Editing a minibinder against a Pseudomonas thioredoxin

Target, thioredoxin from an unclassified Pseudomonas: MPLIPVHGLSDLRELLESTRRQHPSLLLVGSQQWPPCVELQPKIALLATVLPEIRFYAFNVDDYEEDFLHIPLMELFSARQIKYLPSQVLLPCNGEARVISTANVQEIEQELADMH

Starting minibinder: NEEDEEELRRLRERLEALKREYKKQPGLYRKAKAKIRRLGGRASEADYERLEQIKLTSDGIFEDMLSVFNQIVPLMRRMARKAAAAAQQ

Predicted starting complex, target first:
Amino acid sequence: MPLIPVHGLSDLRELLESTRRQHPSLLLVGSQQWPPCVELQPKIALLATVLPEIRFYAFNVDDYEEDFLHIPLMELFSARQIKYLPSQVLLPCNGEARVISTANVQEIEQELADMH
Amino acid sequence: NEEDEEELRRLRERLEALKREYKKQPGLYRKAKAKIRRLGGRASEADYERLEQIKLTSDGIFEDMLSVFNQIVPLMRRMARKAAAAAQQ
């Protein structure tokens, strides 16, 4: 399962603010300009191939480089505790979005297994 | 008013400075990582600590940018309320 790109603030807001979803999901928030994000992305993509029941999303802040000063985006990040890049956000079928405190892929996999 | 406009200008200037520092971090990270790759097993604890420090610095700058945005938002809302109130008089 490839990572599903999230384009635009409206779609990102809906994904983060919803508390009911058809599939348990993970959102990867990152930048192609920041090497730790680049290093993590293929590991998450591999994880997506072994966990087909989970939807994997990616939001790239680079598409908003000029809008990095974009107040609604930064407000959303602050409200959802997205304080650094990369950030990994659990999106359960029922419940609030939750930022994971780890970027370790094995620990992320465990968090996804526990989300069921 | 003039105080609000001056504060907004200062916050925008701070945000631009943070953005400039943030944009330097990828280059520093790549350089530090290239040194570790070149050294292989001979890379020291200090070399890995340098790489970690760059990550922490980058995270700190990102958080500082969010903090500045959190100051800008209520200021802009206050300025809009004052402008609306003035237009009704």

The binder's first helix lies against target Q33, W34, P35, P36 and E39. Its second covers a largely hydrophobic surface formed by target F68, L69, I71, M74, F77 and the K83 to L85 loop, with polar E75 and S78 alongside. Plausible as they may seem, all structures and outcomes here are computed, not measured. Each trial edits the running best, initially the starting design, and is compared with it.

Problem 1. Is the K19->L/Y22->R/S58->T/L66->I variant a weaker or stronger partner for the target?

Solution. Much weaker, the prediction suggests. Binder L66 originally rests on target M74 and K83, and S58 on target W34, while K19 and Y22 only graze the surface. Threonine and isoleucine branch close to the backbone and may fit awkwardly, but the variant has no reliable pose to show which edit matters.

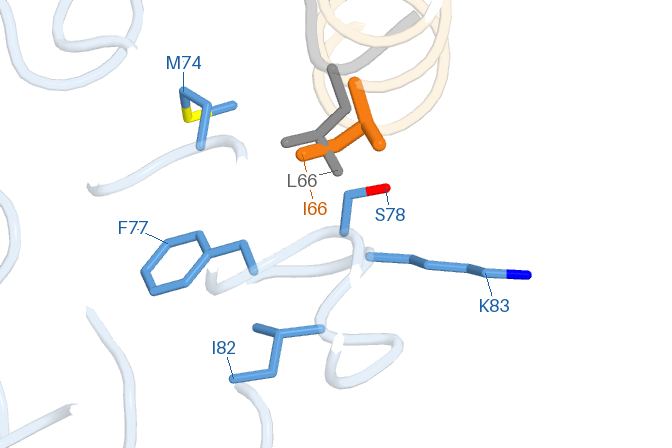
L66->I near target M74 and K83, with the old side chain gray, the new one orange and target residues blue. The close-ups each come from a single predicted structure, whose polar contacts are dashed; the description keeps to bonds found in a majority of the models.

Problem 2. Is the F62->W variant worth synthesizing if the goal is tighter binding?

Solution. No, it is predicted to bind far worse. Binder F62, on the second helix, nestles among target F68, F77, K83, Y84 and L85. With tryptophan, no convincing complex emerges. The larger ring is plausibly too bulky for this pocket.

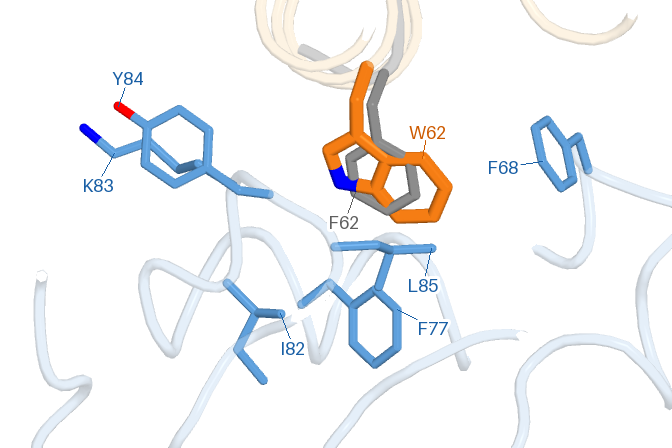
F62->W among target F68, F77, Y84 and L85.

Problem 3. Does L15->F/R30->V/F62->W/V73->L render the binder less effective at binding the target?

Solution. Yes, much less effective in the model. Here W62 keeps the phenylalanine's neighbours and hydrogen bonds to the backbone of target K83, while binder F15 extends beyond target L69 to F68 and M74. However, V30 nearly lets go of target P35, and L73 loses target I71. Since F62->W fails alone, it is the leading suspect despite its added bond.

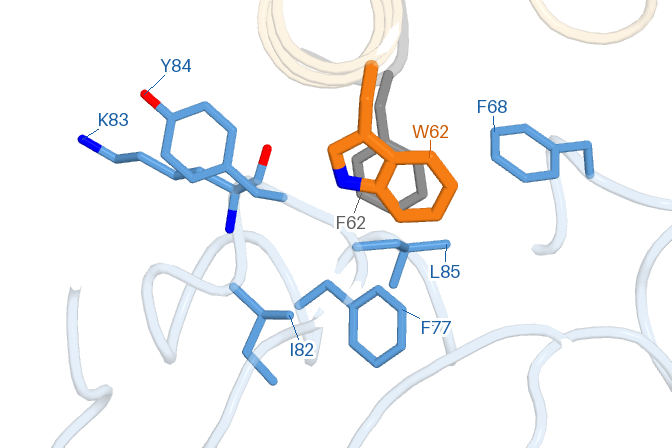
F62->W beside target F77, K83 and Y84.

Problem 4. Summarise the binding consequence of the Y29->G/K33->L/F62->R/F69->Y variant.

Solution. Greatly reduced predicted binding, with no dependable pose. Glycine removes the binder ring lying on target W34, P35 and P36, leucine cannot keep the salt bridge to target E39, and arginine brings charge to the hydrophobic pocket. Any of these could contribute.

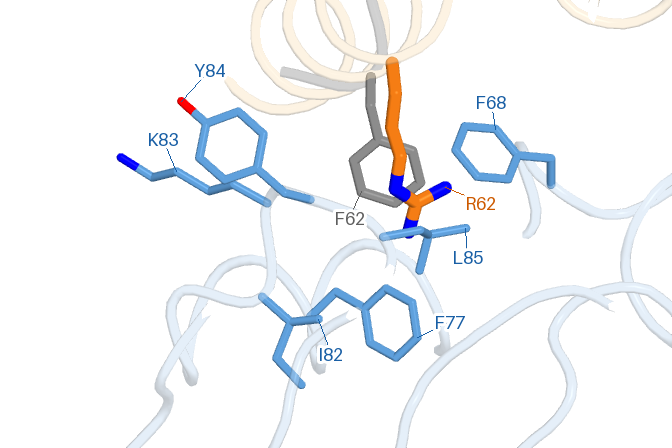
F62->R with target F68, F77 and L85.

Problem 5. Does E16->I/P26->R/L66->A/F69->L make a weaker or stronger partner?

Solution. Far weaker, by prediction, and its placement is uncertain. Binder P26 originally touches target Q33 and W34, both L66 and F69 cover target M74, and E16 has no regular partner. Shrinking the side chains at 66 and 69 together may leave the methionine poorly covered, though no edit is isolated.

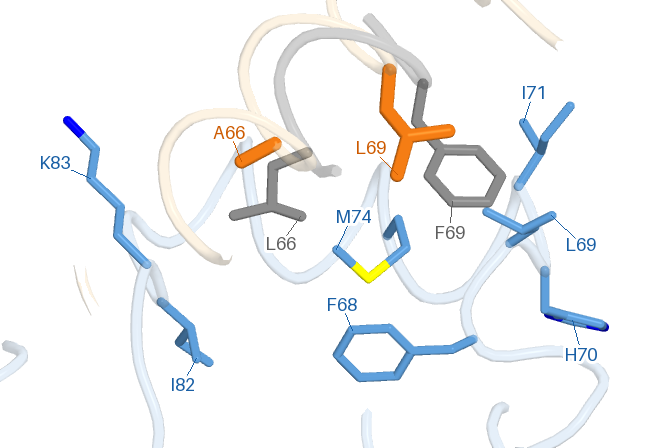
F69->L and L66->A near target I71, M74 and K83.

Problem 6. Would F69->L be worth making for tighter binding?

Solution. Probably not; predicted binding looks unchanged. The binder's leucine keeps target L69 and M74 but gives up I71, while binder Y22 picks up target F68. The ring seems dispensable, so this edit alone does not account for the loss in trial 5.

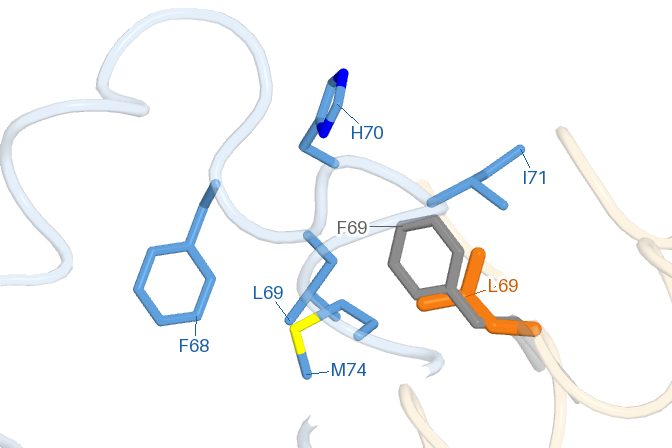
F69->L facing target L69, I71 and M74.

Problem 7. Does F69->Y make the binder less effective?

Solution. No; it is modelled as about equally effective. Tyrosine retains target L69, I71 and M74 and adds a hydrogen bond to the backbone of that L69. Binder Y22 again meets target F68. The new bond may only repay the cost of drawing a hydroxyl out of water.

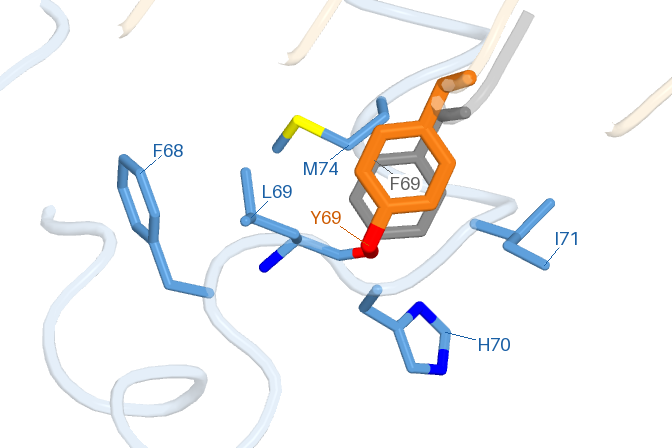
F69->Y beside target L69, H70 and I71.

Problem 8. What is the binding consequence of L15->V/E16->S/Y29->L/I54->R?

Solution. Sharply reduced binding is predicted, and no pose can be trusted. Binder L15 originally touches target L69, I54 brushes target W34, and E16 makes no lasting contact. Replacing Y29 removes a flat ring from target W34, P35 and P36. That is a plausible cause, since aromatic rings pack well against prolines, but the other edits may share it.

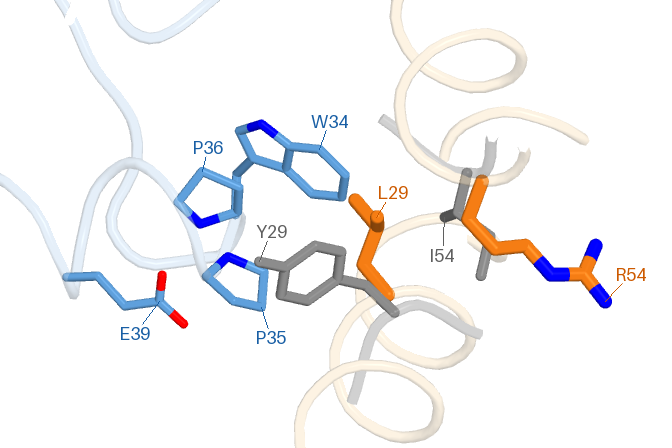
Y29->L and I54->R near target W34, P35 and P36, with the variant laid onto the earlier design's pose.

Problem 9. Is the K33->R variant a weaker or stronger partner?

Solution. Apparently neither, as modelled. From the binder's first helix, arginine makes the same salt bridge to target E39 as lysine. Either long, positive side chain seems to serve.

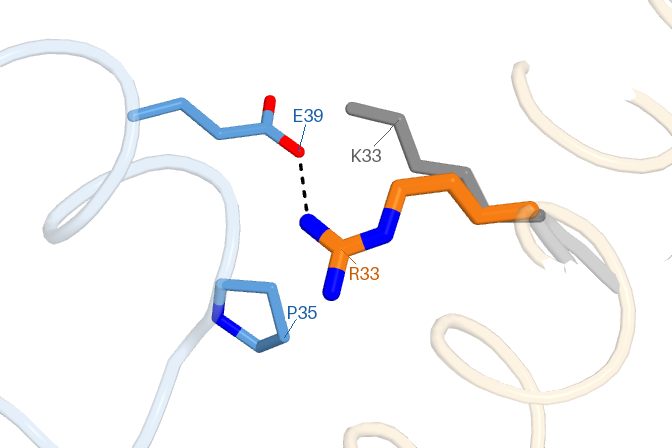
K33->R with target P35 and E39.

Problem 10. Is E16->R/K33->L/K55->Q/L66->N worth synthesizing for a tighter grip?

Solution. No, far worse binding is expected, and the model cannot place it with confidence. Binder position 33 loses the charge that pairs with target E39, and a short polar group replaces the leucine on target M74 and K83. These look costlier than changing E16, which lacks a partner, or K55, which skims target W34 and P36.

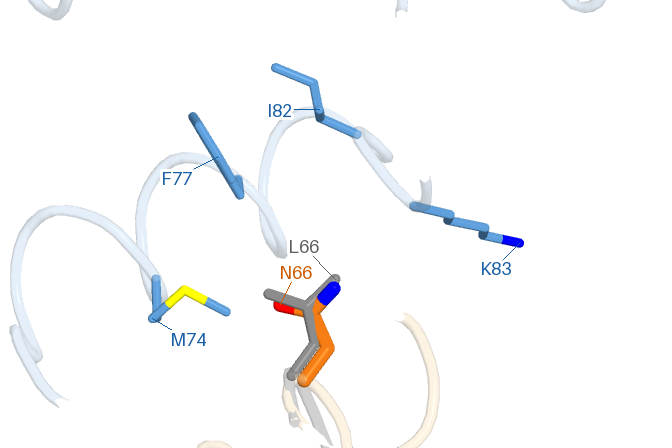
L66->N near target M74, F77 and K83.

Problem 11. Does K23->R/L66->I/I72->T/R77->G leave the binder less effective?

Solution. Yes, far less, according to the prediction. The salt bridges from binder K23 to target E65 and from R77 to target E75 both disappear. I66 keeps target M74 but trades K83 for S78, and position 72 has no steady partner either way. Lost charge pairs and glycine's tendency to loosen helices could both matter.

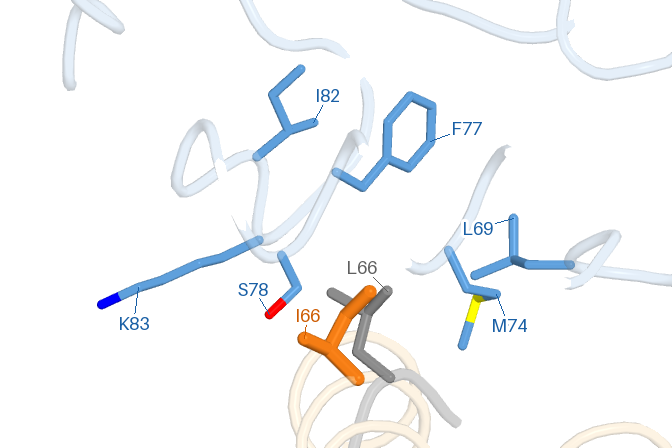
L66->I among target M74, S78 and K83.

Problem 12. Summarise the binding consequence of D59->N.

Solution. Enhanced predicted binding, and the variant becomes the running best. Binder position 59, on the second helix, lies against target Y84 before and after, so the contacts do not explain the gain. A neutral amide may be easier than a charged carboxylate to shield from water beside an aromatic ring.

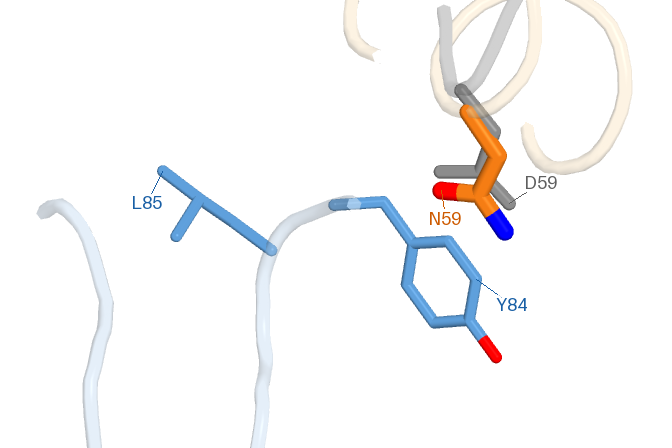
D59->N next to target Y84 and L85.

Problem 13. Is the E16->R/E63->Q/F69->N/N70->D variant a weaker or stronger partner?

Solution. Stronger, the modelling indicates, and all four edits are carried forward. Binder N69 gives up target L69 and H70, but keeps I71 and M74 and hydrogen bonds to the I71 backbone. Q63 still touches target K83, D70 preserves the hydrogen bond to target S78, and R16 finds no partner. The backbone bond is an attractive explanation, but the credit belongs to the set.

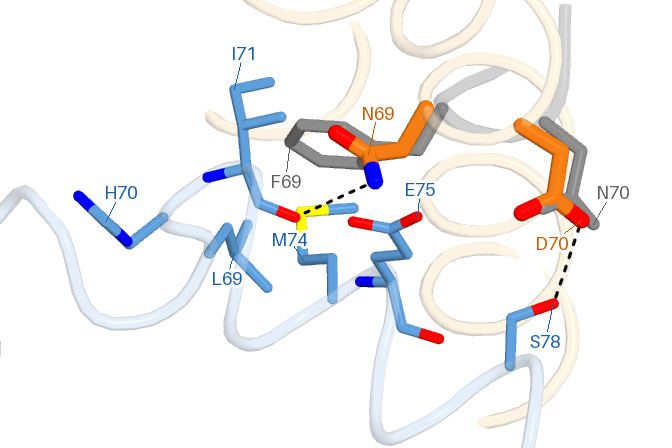
F69->N and N70->D near target I71, M74 and S78.

Problem 14. Is K19->A/S58->A worth making if tighter binding is the aim?

Solution. Yes, likely worth it: predicted binding improves, and this becomes the running best. Shortening binder K19 ends its contact with target L69, which binder L15 takes up. A58 sits on target W34 as serine did. Alanine favors helices and offers the tryptophan a nonpolar surface, so either edit could help.

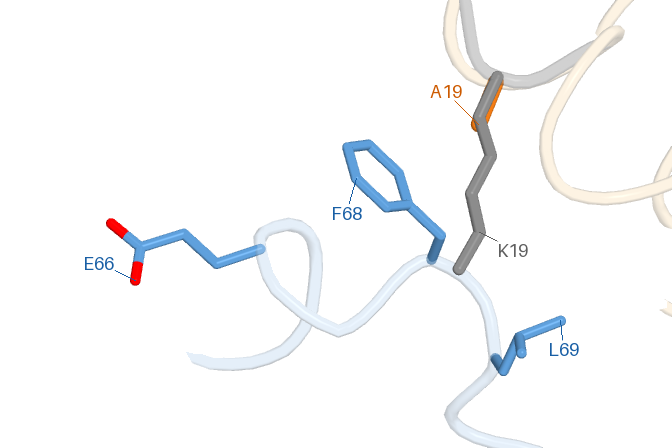
K19->A near target E66, F68 and L69.

Problem 15. Does N69->L/R77->P render the binder less effective?

Solution. Yes, less effective in the calculation. The binder's leucine touches target I71, M74 and E75 but cannot make asparagine's bond to the I71 backbone. Proline removes the salt bridge to target E75 and may distort the second helix. These costs cannot be separated.

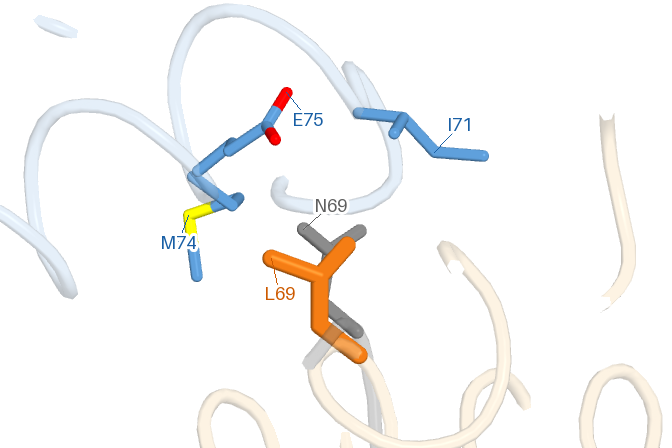
N69->L against target I71, M74 and E75.

Problem 16. What does N69->K do to binding?

Solution. Reduced binding is predicted. Lysine stays on target I71 and M74 and reaches E75, but forms no salt bridge and loses the backbone hydrogen bond. That bond may be what lets a polar residue do well at a spot that earlier accepted hydrophobic ones.

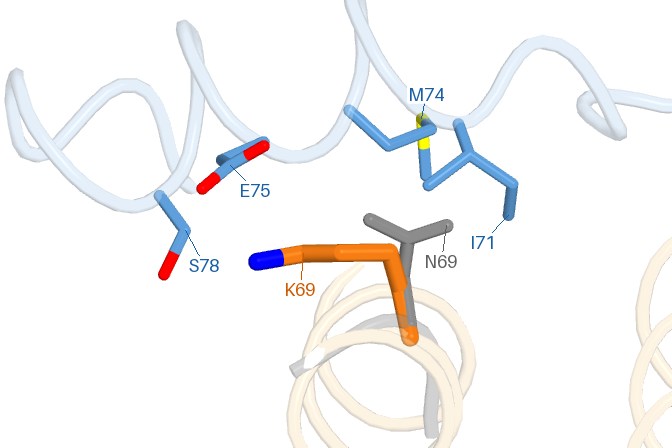
N69->K with target I71, M74, E75 and S78.

Problem 17. Does M65->K give a weaker or stronger partner?

Solution. Neither, the prediction suggests. Binder M65 only brushes target M74, whereas lysine settles against it and hydrogen bonds to target H70. Binder R12 and K23 gain salt bridges to target D67 and E65, F62 gains target M74, and L15 loses target L69. These extra contacts bring no clear benefit, and the edit is not kept.

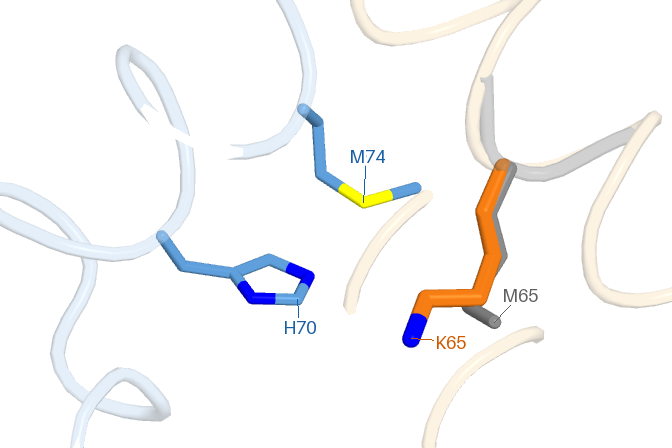
M65->K beside target H70 and M74.

Problem 18. Is the F62->L variant worth synthesizing for tighter binding?

Solution. No, it is expected to bind worse. Leucine keeps target Y84 and L85 and meets F68, but loses F77 and K83. Elsewhere, binder L15 gains target M74, K55 gains target W34, and I72 leaves target I71. Together with the tryptophan result, this suggests a pocket sized for phenylalanine.

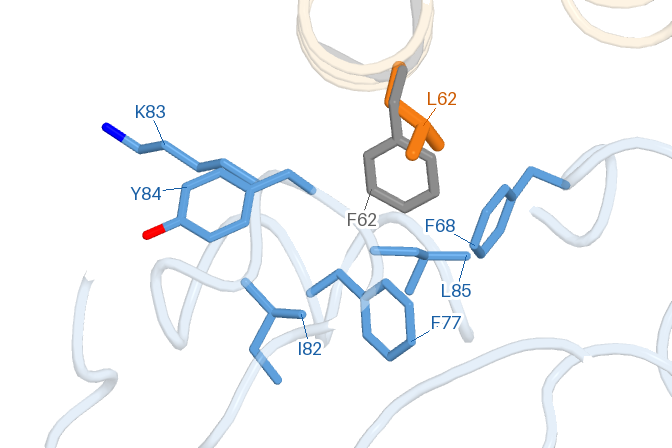
F62->L among target F68, F77, Y84 and L85.

The overall best comes from trial 14 and carries E16->R/K19->A/S58->A/D59->N/E63->Q/F69->N/N70->D. It has a confidently modelled interface and is predicted to bind far better than the start.

Final minibinder: NEEDEEELRRLRERLRALAREYKKQPGLYRKAKAKIRRLGGRASEADYERLEQIKLTANGIFQDMLSVNDQIVPLMRRMARKAAAAAQQ

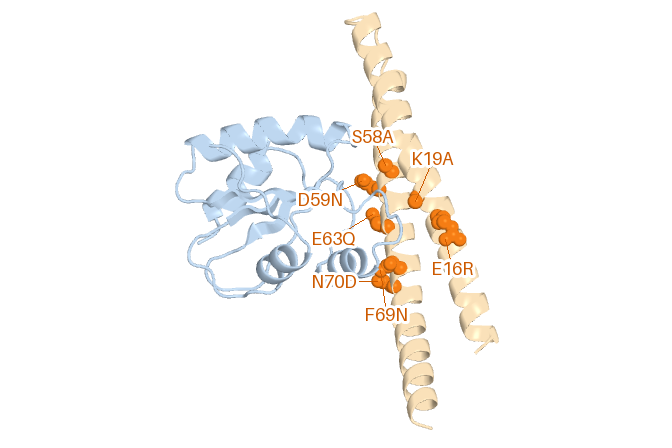
The whole final complex, with the target pale blue, the binder pale orange and side chains that differ from the start as orange spheres.

For this target, the predictions favor phenylalanine at binder position 62, among target F77, K83, Y84 and L85, and neutral asparagine over aspartate at 59, against target Y84. Both rest on single edits. At 69 they favor asparagine bonded to the target I71 backbone over lysine. Alanines at 19 and 58, with R16, Q63 and D70, are supported only in combination.

They also favor keeping binder Y29 on target W34 and the neighbouring prolines, L66 on target M74, and R77 paired with target E75, although these were changed only alongside other residues. Lysine or arginine serves at 33, opposite target E39. The things to avoid are resizing or charging position 62, removing those salt bridges, putting glycine or proline at 77, and assuming that an added contact means tighter predicted binding.